The target was a CRM domain-containing protein from Bacillota, a member of a family known for binding RNA. The site was a helix near its N-terminus and the loop that follows, together with a neighboring patch of helix, strand and C-terminal loop.

Target sequence: MTLTGKQKRYLRSLMVTETAVIQIGKGSISDALVLQTKETLLAREVIKIKVQNNNDEDLEQLATELAEACDAHLVQIIGRNFVLYRRNSEKPKIVLPE

The binder was a 122-residue nanobody, starting from: QVQLVESGGGLVQAGGSLRLSCAASGRGVGFYDMAWFRRAPGKEREFVAAINASGDKTYYTDSVKGRFTISRDHAKNTVSLQMNSLRPEDTAVYYCAAKDRRDENNLLYDSWGQGTRVTVSA

The predicted pose of the binder on its target:
Amino acid sequence: MTLTGKQKRYLRSLMVTETAVIQIGKGSISDALVLQTKETLLAREVIKIKVQNNNDEDLEQLATELAEACDAHLVQIIGRNFVLYRRNSEKPKIVLPE
Amino acid sequence: QVQLVESGGGLVQAGGSLRLSCAASGRGVGFYDMAWFRRAPGKEREFVAAINASGDKTYYTDSVKGRFTISRDHAKNTVSLQMNSLRPEDTAVYYCAAKDRRDENNLLYDSWGQGTRVTVSA
Repeated sequence: MTLTGKQKRYLRSLMVTETAVIQIGKGSISDALVLQTKETLLAREVIKIKVQNNNDEDLEQLATELAEACDAHLVQIIGRNFVLYRRNSEKPKIVLPE
Repeated sequence: QVQLVESGGGLVQAGGSLRLSCAASGRGVGFYDMAWFRRAPGKEREFVAAINASGDKTYYTDSVKGRFTISRDHAKNTVSLQMNSLRPEDTAVYYCAAKDRRDENNLLYDSWGQGTRVTVSA
């Protein structure tokens, strides 16, 4: 399932005023981080994640890897933040535009 | 539910300025992130600017940065959009919208005004 450009722009508009709910510190993506991210996506469907300055990993690579591990869409990278989206098929809250 | 009414739209020449106002009633806007969206003819609605509930952070789409300024007045229960250096591509209906922050998990703008038309002539 691929998000359209219109759908990504809509999701970005929702997230403009949001702060990150997950912080990624030093090190690689752990199983605990993946679990935390999946649980947060289940509750909110779209989340902002910050990679702290002390993390030396390539941010785009890290964001892509976490998105894939969570079966989520990477919606945006801006500065040291990125936005993930995953529809909660049982209890959806967000209605994406067509 | 907060009720929102926009005003201040009109016809203006390119390079000119216009100030939009959004009056809120029914509830105070102190617990709401407030935003302006716009819809040009034949296009989808797009984000323009936002100000968070506490009023200390503002956000702008790239095409309006440096030209538009969002502000709020809690005493008057209003949000304003100062639009300077207007261009024909700013022509649109402008909508005020509110996101209720009393629910920290709420991401949706669930209150919308009816819109005010801005036309920028070349």

All structures and outcomes here were computed, and none was measured. Numbering runs sequentially along each chain rather than by an antibody scheme.

In the starting model, the nanobody's framework lay against target K6, R9, S13 and V16. CDR1 and CDR2 gathered around target T17, while CDR3 reached target L14, M15, E18, R44 and V46.

## Mutant 1: Y109L

The bottom line on Y109L was much poorer predicted binding than the start. This CDR3 tyrosine had only grazed target S13, L14 and T17, yet with leucine the nanobody could not be placed reliably. The ring may have mattered more than its light contact suggested.

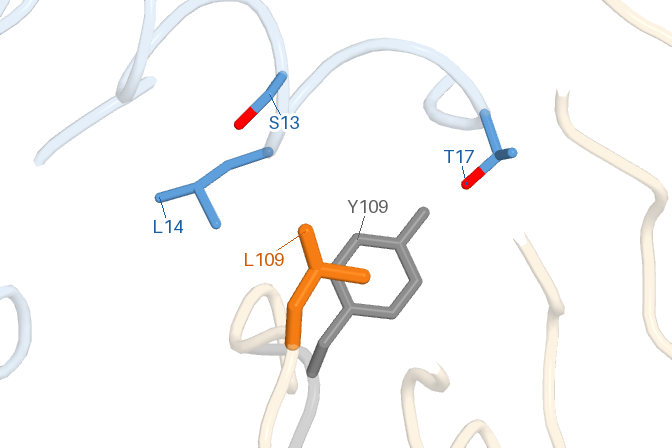
Y109L beside target S13, L14 and T17, with the old side chain gray, the new one orange and target residues blue. The close-ups each come from a single predicted structure, whose polar contacts are dashed; only those that persist from model to model count as bonds in the text.

## Mutant 2: Y109W

Y109W was predicted to bind more tightly than the start, and became the working design. Where tyrosine had skimmed the surface, tryptophan packed against target L14 and T17 and hydrogen-bonded to the backbone of S13. Binder D33 also settled against target T17. The indole probably suited this helix end because it combines a broad face with an NH donor.

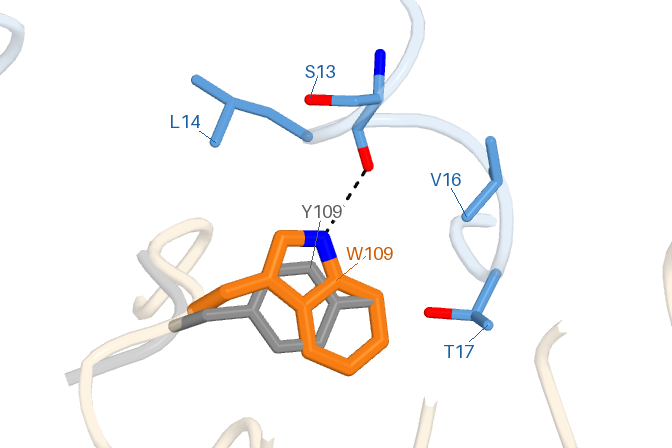
Y109W with target S13, L14, V16 and T17.

## Mutant 3: Y59R

For Y59R, expected binding was far weaker than the working design's. The CDR2 tyrosine had rested on target V16 and T17, and the mutant gave no trustworthy pose. A flexible, charged side chain was probably a poor cover for those small residues.

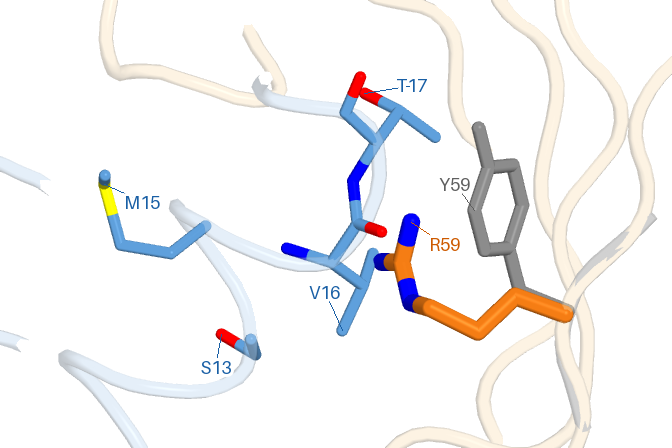
Y59R laid onto the earlier design's pose, near target S13, M15, V16 and T17.

## Mutant 4: Y59H/L107W

Y59H/L107W bound much worse in the model. Histidine kept tyrosine's packing and added a hydrogen bond to the backbone of target V16. In CDR3, tryptophan retained leucine's contacts with target M15, E18 and V46 and also reached L14, R44 and K93. The extra contacts did not explain the loss, and neither mutation could be blamed alone.

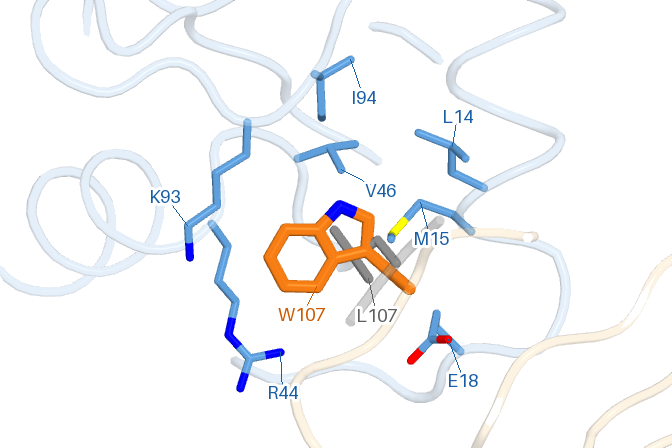
L107W among target L14, M15, E18, R44, V46 and K93.

## Mutant 5: L107V

L107V brought a predicted affinity gain and joined Y109W in the working design. Valine kept target V46, gave up M15 and E18, and picked up I94. Binder N105 now packed against target R44, and binder D33 no longer sat close to the like-charged target E18. A compact, branched side chain seemed to fit this hydrophobic patch better.

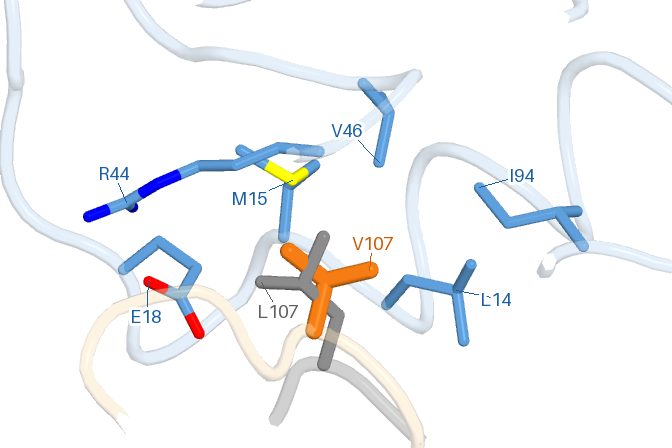
L107V with target M15, E18, R44, V46 and I94.

## Mutant 6: K99R

K99R greatly hindered predicted binding. This CDR3 lysine had formed a salt bridge with target E18 and a hydrogen bond to the backbone of L14. Arginine kept both and added a hydrogen bond to target T17. However, binder D33 lost its packing on target T17, binder E104 its bond to target R44, and binder V107 its contact with target V46. The larger group may have displaced its neighbors.

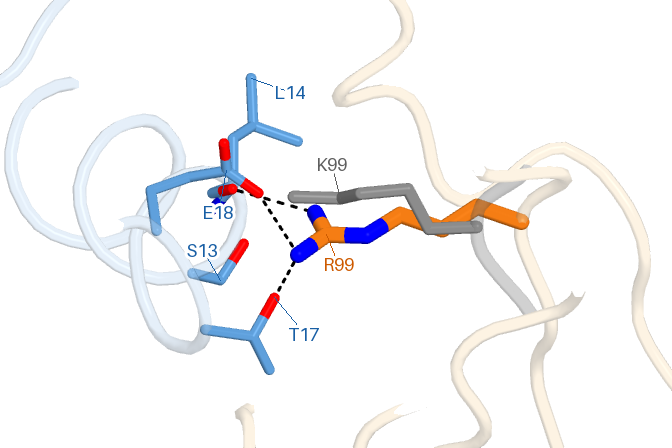
K99R beside target S13, L14, T17 and E18.

## Mutant 7: E104F/W109F

The verdict on E104F/W109F was poorer predicted binding. Position 104 in CDR3 kept its backbone hydrogen bond to target R44, although binder N105 lost its own bond there. Phenylalanine at 109 held on to target L14 but lost T17 and the bond to S13. That fit a role for the indole NH, though the pair did not isolate it.

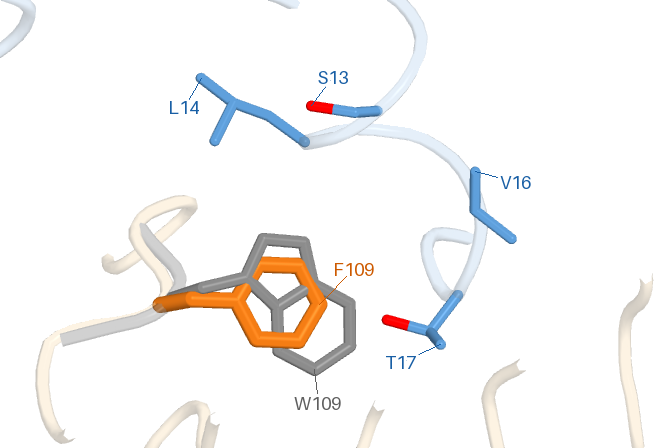
W109F with target S13, L14, V16 and T17.

## Mutant 8: E104S

E104S was predicted to bind about as tightly as the working design, and was not kept. Serine made the same backbone hydrogen bond to target R44 as glutamate, which likely explains why the side chain mattered little.

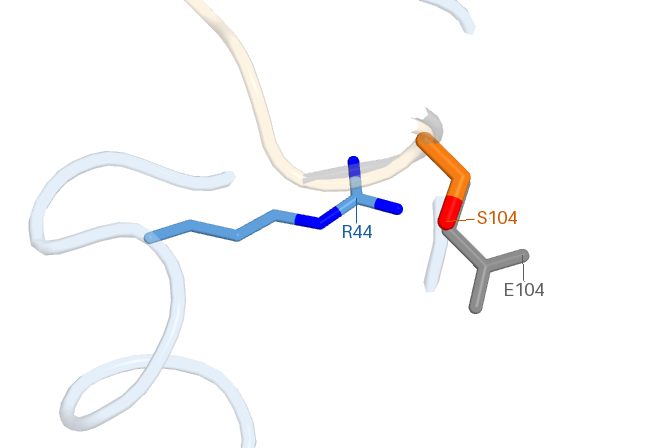
E104S next to target R44.

## Mutant 9: G30S/R101K

For G30S/R101K, expected binding was stronger, and both mutations entered the working design. Position 30 in CDR1 made no lasting target contact as glycine or serine. In CDR3, lysine preserved arginine's salt bridge to target E18, while binder D33 again sat near that acid. These contacts did not reveal the source of the gain.

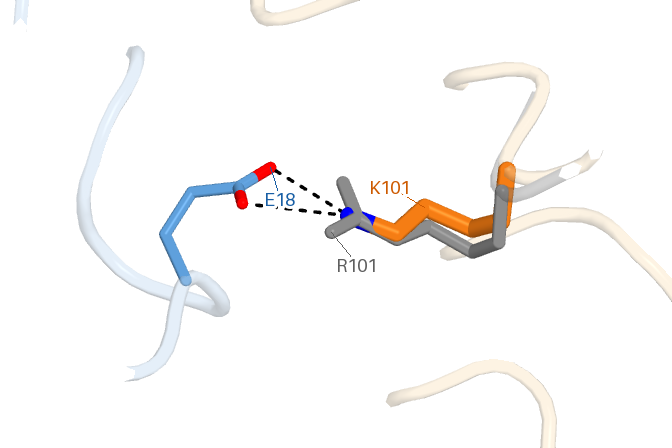
R101K beside target E18.

## Mutant 10: V107F

V107F bound far worse in the model. Phenylalanine kept valine's contacts with target R44, V46 and I94 and added L14. But target R44 lost both its hydrogen bond from binder E104 and its packing with binder N105, suggesting that the ring crowded the adjoining loop.

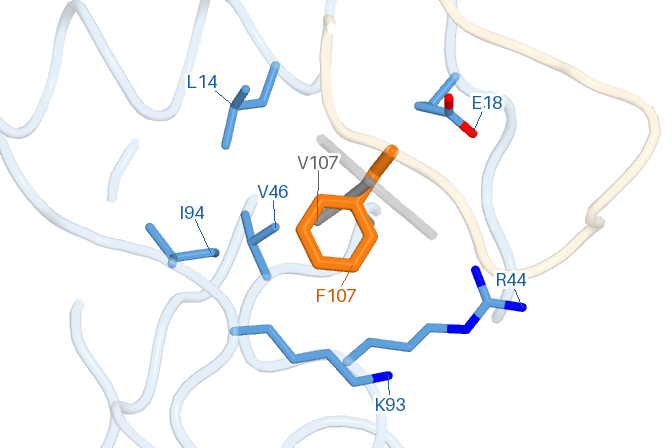
V107F among target L14, R44, V46 and I94.

## Mutant 11: Y59L/V107W

Y59L/V107W brought a large loss of predicted affinity. It removed the ring covering target V16 and T17 and added bulk where valine had met target R44, V46 and I94. No dependable pose emerged, and either mutation could have been responsible.

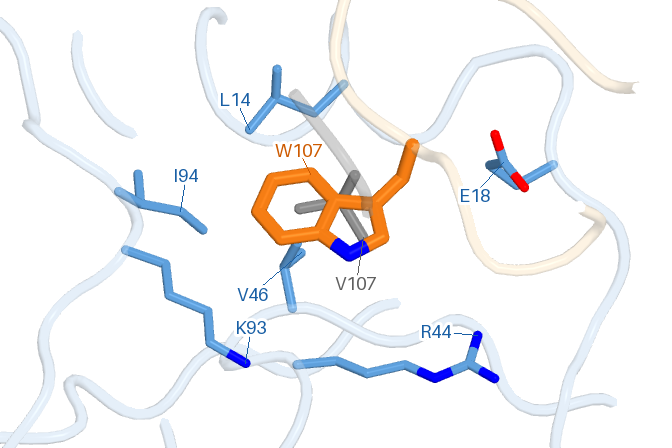
V107W with target L14, R44, V46 and I94.

## Mutant 12: K99N

K99N badly hurt predicted binding. Short, neutral asparagine only brushed target E18, losing lysine's salt bridge and its bond to the backbone of target L14. Together with K99R, this suggested a need for reach and positive charge in a slim side chain.

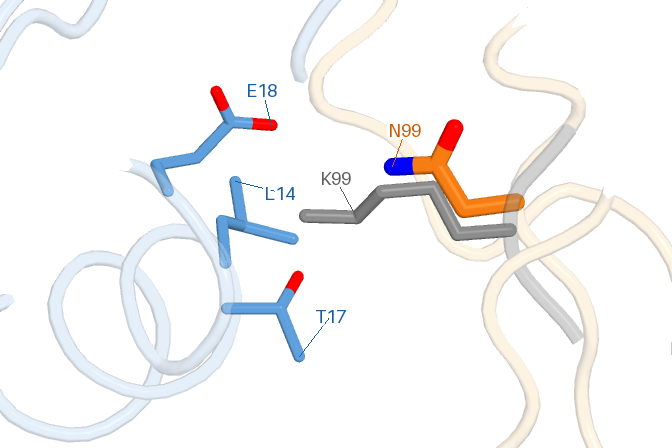
K99N near target L14, T17 and E18.

## Mutant 13: Y59R

On the updated working design, the result for Y59R was poorer predicted binding. This time a pose was available: arginine gave up tyrosine's packing on target V16 and T17 and lay near the positively charged target K48. Lost packing and repulsion were both plausible costs.

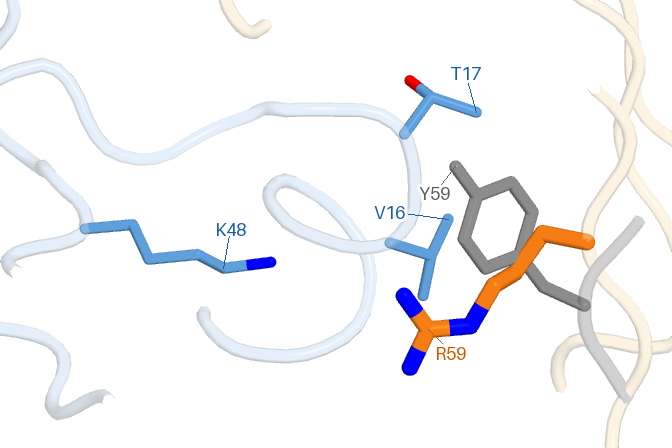
Y59R with target V16, T17 and K48.

## Mutant 14: A50S

A50S was predicted to bind much less tightly than the working design. Both side chains at this CDR2 position made only glancing contact with target V16 and T17, though binder D33 lost its packing on target T17. A hydroxyl may be unwelcome here, but the contacts hardly explained so large a drop.

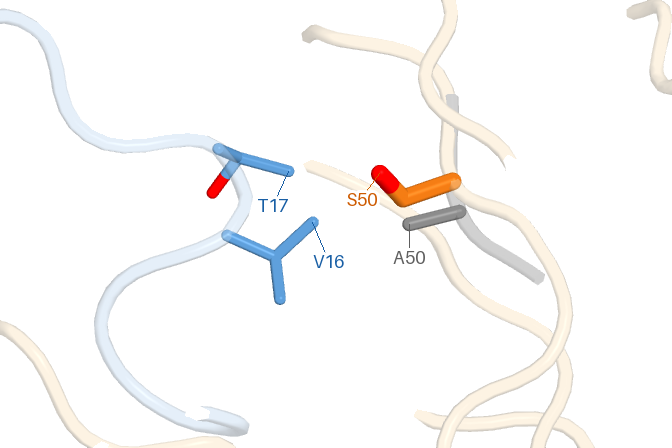
A50S beside target V16 and T17.

## Mutant 15: L108Y

For L108Y, expected binding was far weaker. The CDR3 leucine had packed against target L14, whereas tyrosine merely skimmed target Y10 and L14. Binder V107 also traded target I94 for E18, so the ring may have shifted the loop.

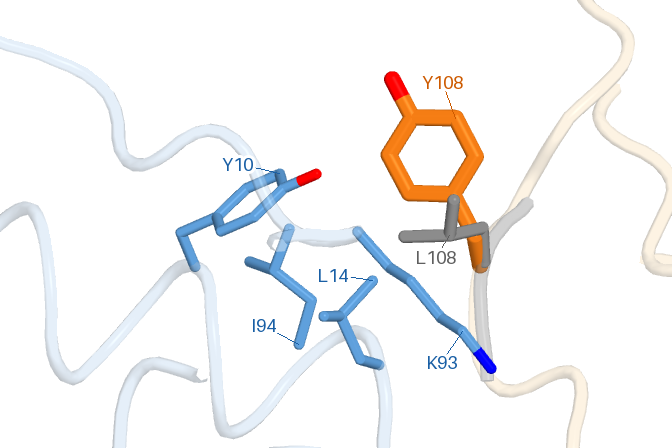
L108Y with target Y10, L14, K93 and I94.

## Mutant 16: A50W/L108F

A50W/L108F bound much worse in the model, with no reliable placement on the target. Rings replaced both the alanine near target V16 and T17 and the leucine on target L14. Crowding at either spot was a possible cause.

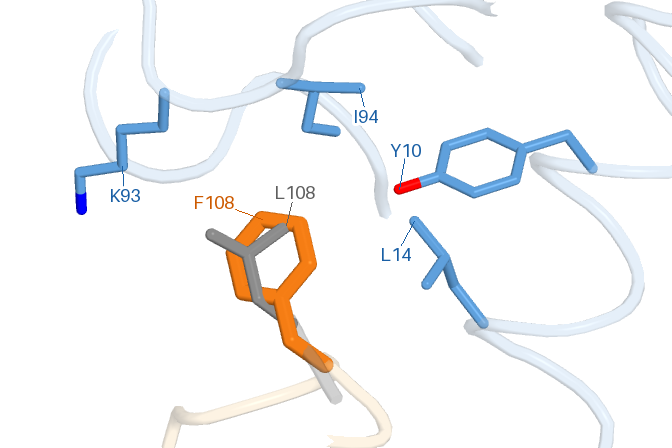
L108F near target Y10, L14, K93 and I94.

## Mutant 17: L108P

L108P caused a steep fall in predicted affinity. Leucine's packing on target L14 gave way to faint contact with target L14, K93 and I94, and binder V107 came away from target I94. Proline probably lacked the reach, and may also have strained the loop.

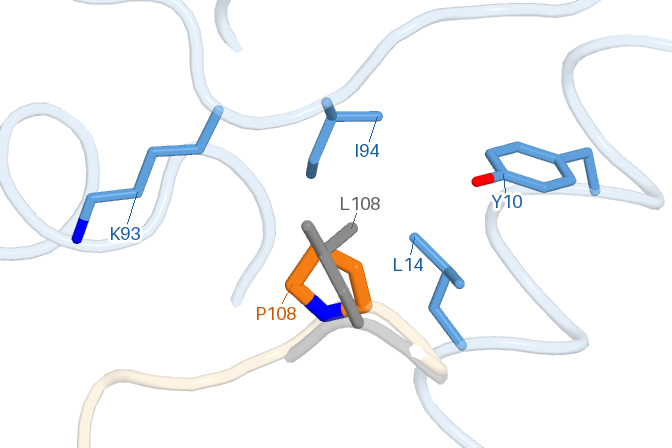
L108P among target Y10, L14, K93 and I94.

## What this target wants

The best design overall was mutant 9, which carried G30S/R101K/L107V/Y109W and was predicted to bind far better than the start, with a confidently modelled interface.

Final sequence: QVQLVESGGGLVQAGGSLRLSCAASGRGVSFYDMAWFRRAPGKEREFVAAINASGDKTYYTDSVKGRFTISRDHAKNTVSLQMNSLRPEDTAVYYCAAKDKRDENNVLWDSWGQGTRVTVSA

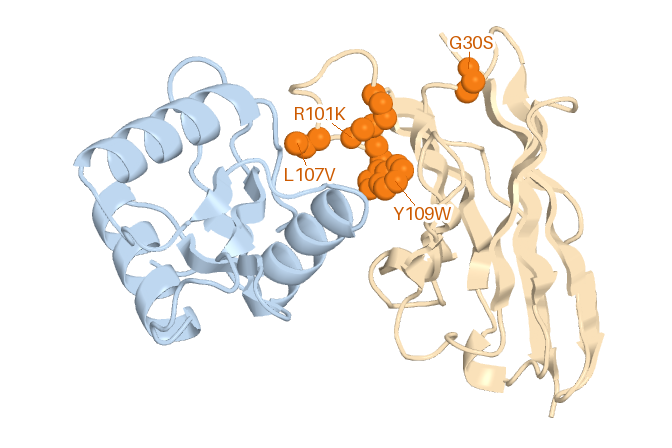
The final complex, with the target pale blue, the binder pale orange and side chains that differ from the start as orange spheres.

The predictions favor a closely fitted CDR3. Tryptophan at binder position 109 covers target L14 and T17 and bonds to the S13 backbone. Leucine at 108 suits target L14, and compact valine at 107 suits target R44, V46 and I94. Target E18 pairs with lysine at binder 99 and a positive residue at 101, where lysine's benefit was never separated from G30S. Binder 104 works through its backbone and tolerates serine.

Outside CDR3, the predictions favor tyrosine at 59 and alanine at 50, facing target V16 and T17. Binder D33, F37, E44 and F47 also contact the target but were never varied.

The changes to avoid, on these predictions, are rings at binder 107 or 108, proline at 108, leucine at 109, serine at 50, arginine at 59, and arginine or asparagine at 99. Several mutants added contacts and still fared much worse, so a side chain is best judged together with its effect on its neighbors.